# Minibinder substitutions against a DUF985 domain-containing protein

The target was a DUF985 domain-containing protein from unclassified Opitutae.

Target sequence: MPTEDTFISSTGRPLPPAAVAWIRHFKMERIPQEGAWFAPAFQSDETIAAGSFSARYPTPRLAYNSIYGVQTTDDFSGLHRLRSDELWHHYEGSPVQSLMLYPDGHGEISVLGHDLAAGQRPQWRVPRGVWQGSRPLGGDAACALIGNSMAPGFDYGDFEIGYREELQAQYLAFSDLIAELTRDEHGRRRDER

Starting binder sequence: MKYDEETGLVDYEEFESKEEAKKYLEELLKEAREEGNYRVAFNAKFDLAFLEEHWKRLLERKK

Co-folded model of the target and the binder:
Amino acid sequence: MPTEDTFISSTGRPLPPAAVAWIRHFKMERIPQEGAWFAPAFQSDETIAAGSFSARYPTPRLAYNSIYGVQTTDDFSGLHRLRSDELWHHYEGSPVQSLMLYPDGHGEISVLGHDLAAGQRPQWRVPRGVWQGSRPLGGDAACALIGNSMAPGFDYGDFEIGYREELQAQYLAFSDLIAELTRDEHGRRRDER
Amino acid sequence: MKYDEETGLVDYEEFESKEEAKKYLEELLKEAREEGNYRVAFNAKFDLAFLEEHWKRLLERKK
């Protein structure tokens, strides 16, 4: 069996048992910058040539890819944005609250989950260019097994981590939730190389 | 070249065997992690996860 110390949250706390089981089963790894855990699920064998689909893509992209993911209260998806639309799928566990911050200045809160009567949805889409962050609801033991699909496929050249102070200045109505969905290492953009 | 850092693509024709490709990608992933190169690490991890499919497609092209 692997050592138990590989299953500690980003803040040094033990992960919930269900999260450990999913991370072990799918052989997940931590997601740099954004946070949370992932493993590859699917990858297209088709490549979209640079600029042929959109000028937004200066290098080739796969037609799609997808991951399995795990979020916990500590290992949440920090605010970030992408150059492609991203579909979120809820598979199991706690409902996941999402904050979306739009270029025109408005914001939207959604809950990914299975309680339709409560307004939860098991799938949602984050449009390209929208700042997105998410965390499971339900306290310190909360965790969720989710999936993400992107078309065109994910590339780190399209990824931008959000900084707390910048986002709070742009989206004043969501200051508290922005603080909850950013880590201290992304509190203020560092002007270093 | 085996891996094009600008495009993020692996050229499987550059390898003589699947085991060579696997070892190359494992080292690429290790080096990327040590350097904090998230993009290369992500790409290497995905290519490793789907190495069987990539190699199968290469063999089909050589028929």

All structures and binding effects described here were predicted by computation, and none was measured in a laboratory.

## Thr7Leu

Predicted affinity fell when the binder's Thr7 was replaced with leucine. This residue sat in a loop and rested against Pro60 of the target, as did the new leucine. Trading a small, hydroxyl-bearing side chain for a larger hydrophobic one brought no additional partner, and the contacts did not explain the decline. The starting design remained the parent sequence, the best so far and the basis for further substitutions.

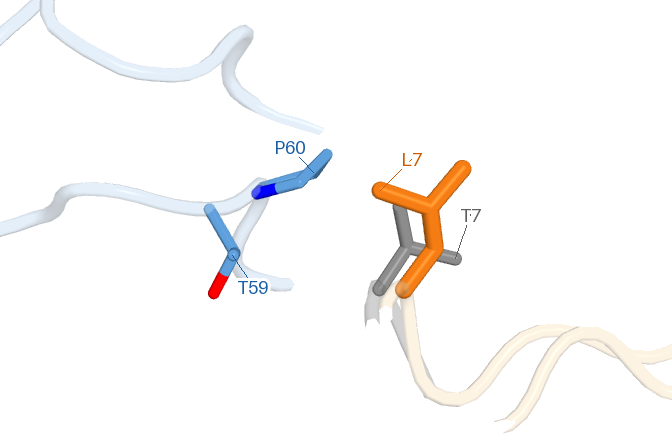
Thr7Leu beside target Thr59 and Pro60, with the old side chain in gray, the new one in orange and the target's residues in blue. Dashes in these pictures mark polar contacts in a single prediction; the discussion ignores those that don't recur across predictions.

## Arg39Lys

Arg39Lys scored below the parent sequence. In the binder's second helix, Arg39 had packed against target Asp155 and Tyr156 and formed a salt bridge with the aspartate. Lysine kept only the contact with Tyr156. Although both side chains are positive, arginine reaches farther and spreads its hydrogen-bond donors across a flat guanidinium group. The loss of that polar anchor probably accounted for the result, and Arg39 was retained.

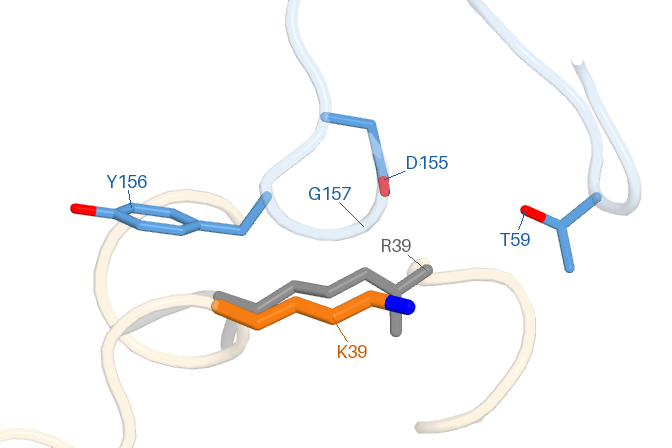
Arg39Lys with target Thr59, Asp155, Tyr156 and Gly157.

## Arg39Val + Lys45Glu

Computed binding went down sharply with Arg39Val + Lys45Glu. In the parent sequence, Arg39 had paired with target Asp155, while Lys45, farther along the same helix, had formed a salt bridge with target Glu29 and lain against target Phe38 and Pro40.

The variant could not be placed reliably on the target, so its contacts were unknown. Valine cannot form a salt bridge, and a glutamate at position 45 would be expected to repel Glu29. Either change could have done the damage, and both were discarded.

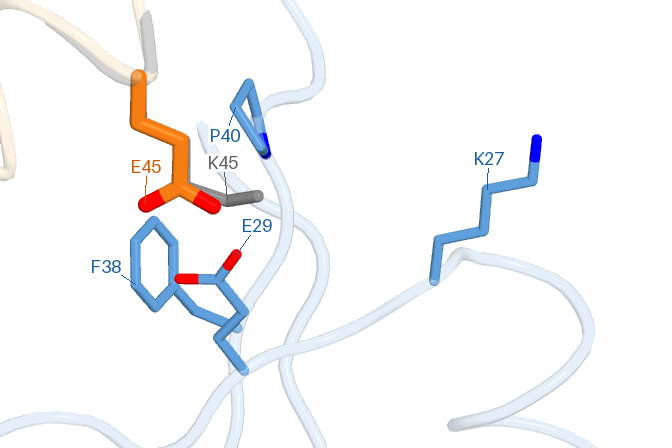
Lys45Glu, with the variant laid onto the parent's pose, near target Lys27, Glu29, Phe38 and Pro40.

## Arg33Asn + Phe42Thr

This pair was predicted to be strongly deleterious. Arg33, in the binder's first helix, had formed a salt bridge with target Glu29, whereas the shorter, neutral asparagine made no lasting contact. In the second helix, the binder's Phe42 had nestled among the target's aromatic Phe38, Phe154 and Tyr156. Threonine reached only Tyr156.

A small polar side chain was probably a poor replacement for a ring in that aromatic patch, but its cost could not be separated from that of the lost salt bridge. The parent sequence stayed as it was.

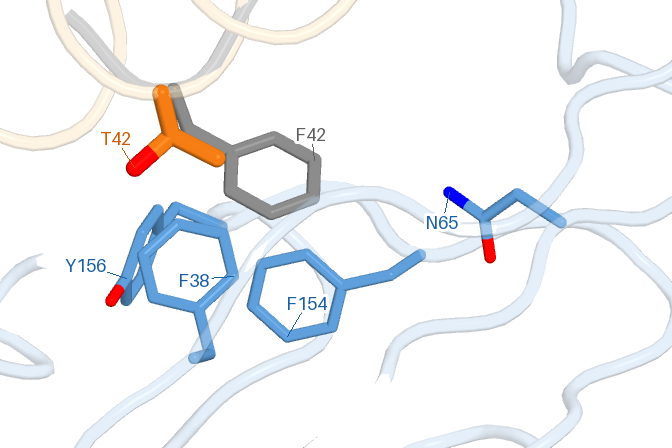
The binder's Phe42Thr with target Phe38, Asn65, Phe154 and Tyr156.

## Arg39Gln + Phe50Leu

Arg39Gln + Phe50Leu left predicted affinity about level. Glutamine gave up the salt bridge with target Asp155, but still packed against Asp155 and Tyr156 and added a hydrogen bond to the Tyr156 backbone. The binder's Phe50, also in the second helix, had covered the target strand from Pro40 to Gln43, while leucine touched only target Phe42 and Gln43. The binder's His54 also lost its hydrogen bond to Gln43.

Set beside the lysine result, this suggested that a polar contact at position 39 mattered more than charge itself, although the leucine might have masked a cost. Neither substitution was carried forward.

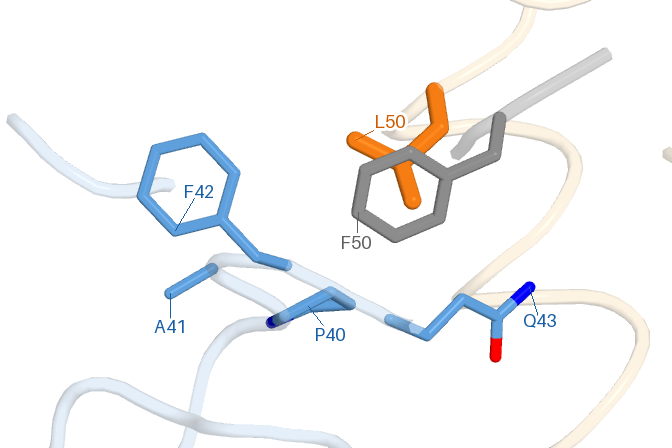
Phe50Leu against target Pro40, Ala41, Phe42 and Gln43.

## Tyr38Ile + Phe50Met

Predicted affinity rose with Tyr38Ile + Phe50Met. At position 38 in the binder's second helix, isoleucine met the same target residues as tyrosine had: Pro32, Gln33 and Tyr156. Neither the ring nor its hydroxyl was needed to reach them. Methionine at position 50 kept only target Phe42 from the stretch that phenylalanine had covered, and the binder's loop residue Leu9 gained a contact with target Leu62.

The aliphatic side chains may have allowed the binder to settle more comfortably, but the contacts gave no clear reason and neither substitution could be credited alone. This design became the parent sequence.

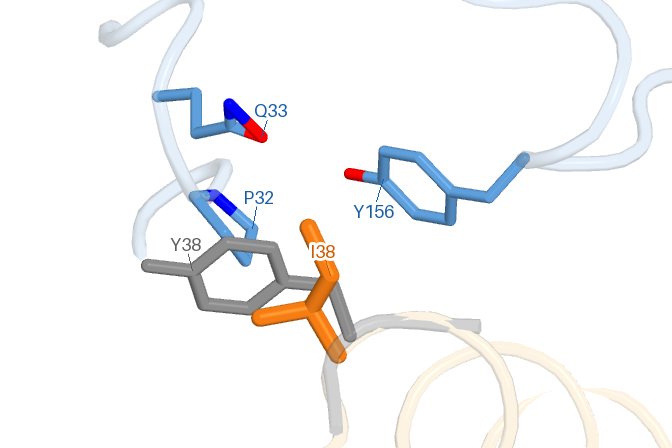
Tyr38Ile with target Pro32, Gln33 and Tyr156.

## Ile38His + Phe46Leu

The Ile38His + Phe46Leu design scored far below the parent sequence. The binder's Ile38 had provided a nonpolar surface for target Pro32, Gln33 and Tyr156. Its Phe46, in the middle of the second helix, had spanned target Pro40, Gln43, Asn65 and Ile67.

No dependable model of the bound variant emerged. Histidine may have been too polar for the first site, or the short, branched leucine may have fitted the second poorly. The two possibilities could not be distinguished, and both substitutions were dropped.

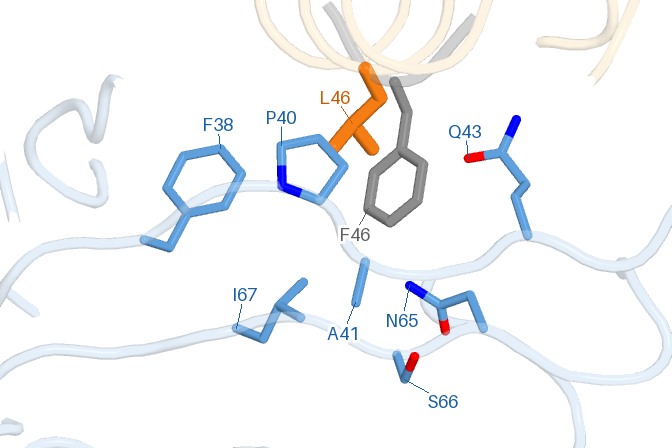
Phe46Leu with target Phe38, Pro40, Ala41, Gln43, Asn65, Ser66 and Ile67.

## Arg57Lys

Arg57Lys was predicted to be neutral. Late in the binder's second helix, Arg57 had leaned on target Asp45 and formed a salt bridge with it, and lysine did both as well. The same exchange had broken the salt bridge at position 39, so this loop aspartate appeared less demanding about the shape of its partner. The parent sequence kept arginine.

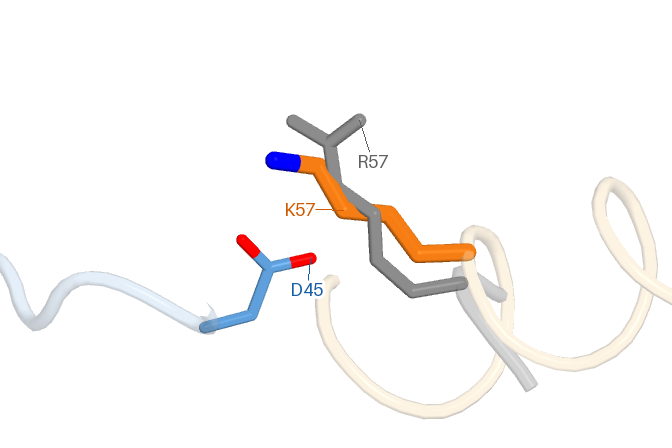
Arg57Lys next to target Asp45.

## Ala49Ser

Computed binding barely moved with Ala49Ser. The binder's Ala49 faced target Pro40 from the second helix, and serine preserved that contact. There seemed to be room for the hydroxyl, but it found no hydrogen-bond partner on the target. Alanine was kept.

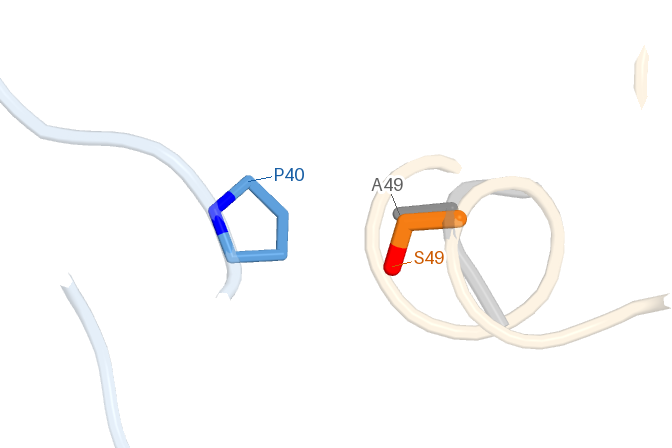
Ala49Ser beside target Pro40.

## Phe42Tyr + Arg57Thr

This design scored about the same as the parent sequence. Tyrosine at binder position 42 maintained the packing against target Phe38, Phe154 and Tyr156, and added a hydrogen bond to target Asn65. Threonine at position 57 lost the salt bridge and only grazed target Asp45, which the binder's His54 now contacted.

The gains may have offset the loss, or none of these changes may have mattered much. In either case, the aromatic patch appeared able to accept a tyrosine. Neither substitution was adopted.

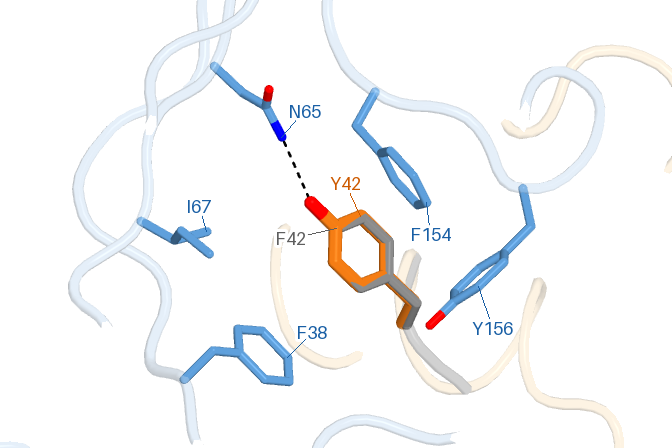
The binder's Phe42Tyr with target Phe38, Asn65, Ile67, Phe154 and Tyr156.

## Asp47Tyr

Asp47Tyr was predicted to be beneficial. The aspartate, in the binder's second helix, had only brushed target Gln43, and tyrosine made similarly faint contact with Gln43 and Leu62. The clearer changes were elsewhere. The binder's Leu9 picked up packing on target Pro60, its Phe46 on target Phe42, and its Met50 on target Gln43, while His54 lost its hydrogen bond to Gln43.

The benefit was therefore probably indirect. A large, neutral ring at the interface edge may have helped seat its neighbors, and removing a negative charge may have suited a site with several acidic residues. Tyr47 entered the parent sequence.

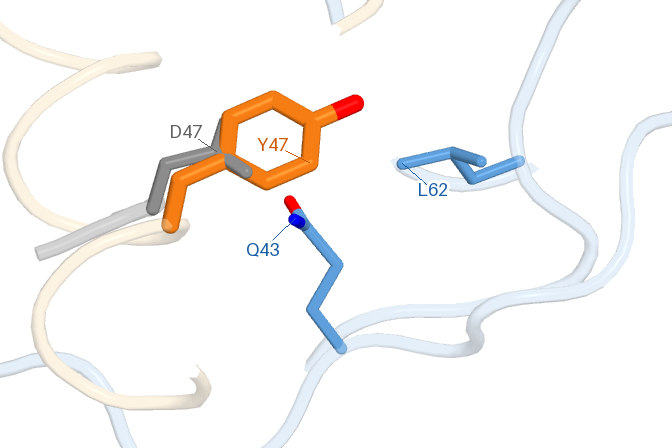
Asp47Tyr near target Gln43 and Leu62.

## Arg39Pro + Asn43Gln

With Arg39Pro + Asn43Gln, computed binding went down. Proline still touched target Tyr156 but could not replace the salt bridge to target Asp155, and the binder's neighboring Ile38 lost contact with target Gln33. At binder position 43, in the same helix, asparagine had skimmed Asp155, while glutamine skimmed target Gln43 and Phe154.

The missing polar anchor seemed the likelier cause, perhaps compounded by proline's tendency to disturb helices, though the substitutions were not tested separately. The parent sequence was unchanged.

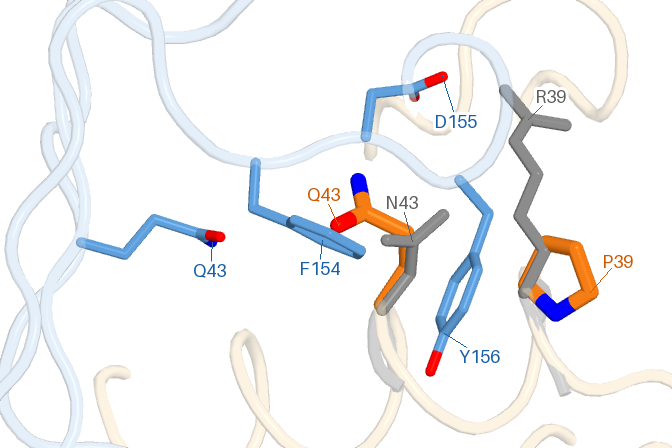
The binder's Arg39Pro + Asn43Gln with target Gln43, Phe154, Asp155 and Tyr156.

## Arg39Ile + Tyr47Met

Predicted affinity fell steeply for Arg39Ile + Tyr47Met. Isoleucine packed against target Tyr156 but offered nothing to Asp155. Methionine retained a marginal contact with target Gln43 and no longer reached Leu62. In addition, the binder's Leu9 came away from target Pro60, and its Ile38 from target Gln33.

This design removed both the polar anchor at position 39 and the ring that had improved the prediction at position 47, so each change plausibly contributed. It was set aside.

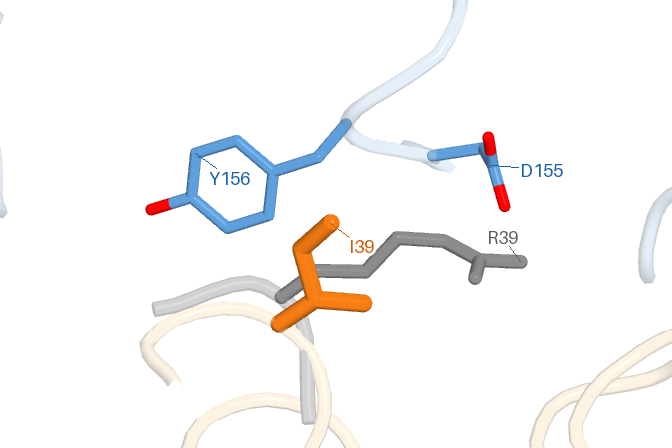
Arg39Ile with target Asp155 and Tyr156.

## Phe46Met + Leu58Phe

Phe46Met + Leu58Phe scored above the parent sequence. Methionine at binder position 46 held on to target Pro40, Gln43, Asn65 and Ile67, while giving up phenylalanine's contacts with target Phe42 and Ser66. Position 58, late in the second helix, had no persistent contact with the target as either leucine or phenylalanine.

The contacts alone did not account for the gain. A flexible, unbranched methionine may have followed the target's surface better, or Phe58 may have helped the binder's own packing. Both substitutions were carried into the parent sequence.

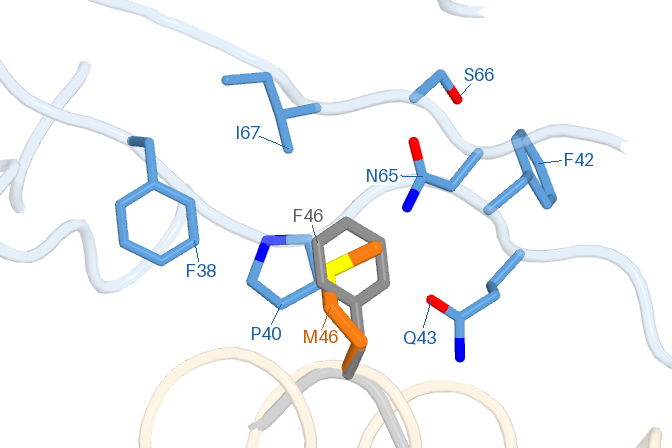
Phe46Met with target Phe38, Pro40, Phe42, Gln43, Asn65, Ser66 and Ile67.

## Leu9Arg + Arg57Gly

Computed binding dropped a long way with Leu9Arg + Arg57Gly. The binder's Leu9 had rested on the nonpolar target residues Pro60 and Leu62. Arginine left them to pack against and hydrogen-bond with target Thr47. Glycine at position 57 lost the salt bridge to target Asp45, and the binder's Met46 slipped off target Asn65 and Ile67.

Because an earlier design had tolerated losing that salt bridge, the lost hydrophobic packing or glycine's weakening of the helix seemed the more likely explanation. Neither substitution was kept.

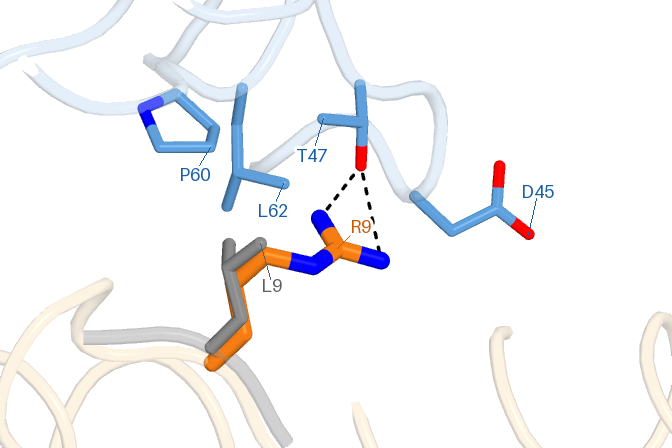
Leu9Arg with target Asp45, Thr47, Pro60 and Leu62.

## Final design and the target's preferences

The best design overall carried Tyr38Ile + Phe46Met + Asp47Tyr + Phe50Met + Leu58Phe. It scored far above the starting design, and its interface was predicted with confidence.

Final binder sequence: MKYDEETGLVDYEEFESKEEAKKYLEELLKEAREEGNIRVAFNAKMYLAMLEEHWKRFLERKK

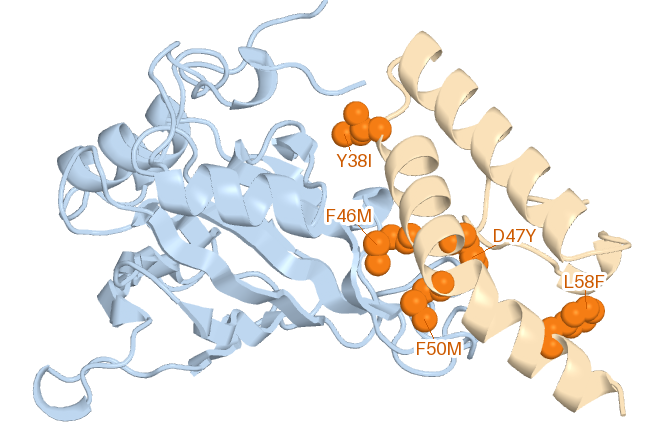
The whole final complex, with the target in pale blue, the binder in pale orange and the side chains that differ from the start as orange spheres.

The predictions favored a largely hydrophobic face on the binder's second helix. It had Ile38 against target Pro32, Gln33 and Tyr156, and an aromatic ring at position 42 among target Phe38, Phe154 and Tyr156. Met46 and Met50 lay along the target's strands, with a small residue at position 49 over target Pro40. Tyrosine was preferred to aspartate at position 47, and the binder's loop fared best with Thr7 and Leu9 beside target Pro60 and Leu62. Ile38, Met46, Met50 and the noncontacting Phe58 all arrived in pairs, so their individual value remained uncertain.

Around this face, the predictions favored positive side chains opposite the target's acidic residues: Arg33 and Lys45 for Glu29, Arg39 for Asp155, and Arg57 and Arg61 for Asp45. Position 57 accepted lysine, whereas position 39 appeared to need a side chain that actually made a polar contact, as arginine and glutamine did.

The predictions argued directly against leucine at binder position 7 and lysine at 39. With less certainty, because the substitutions were paired, they also disfavored nonpolar residues at 39, a negative charge at 45, short polar residues at 33 and 42, histidine at 38, leucine at 46, methionine at 47, arginine at 9 and glycine at 57.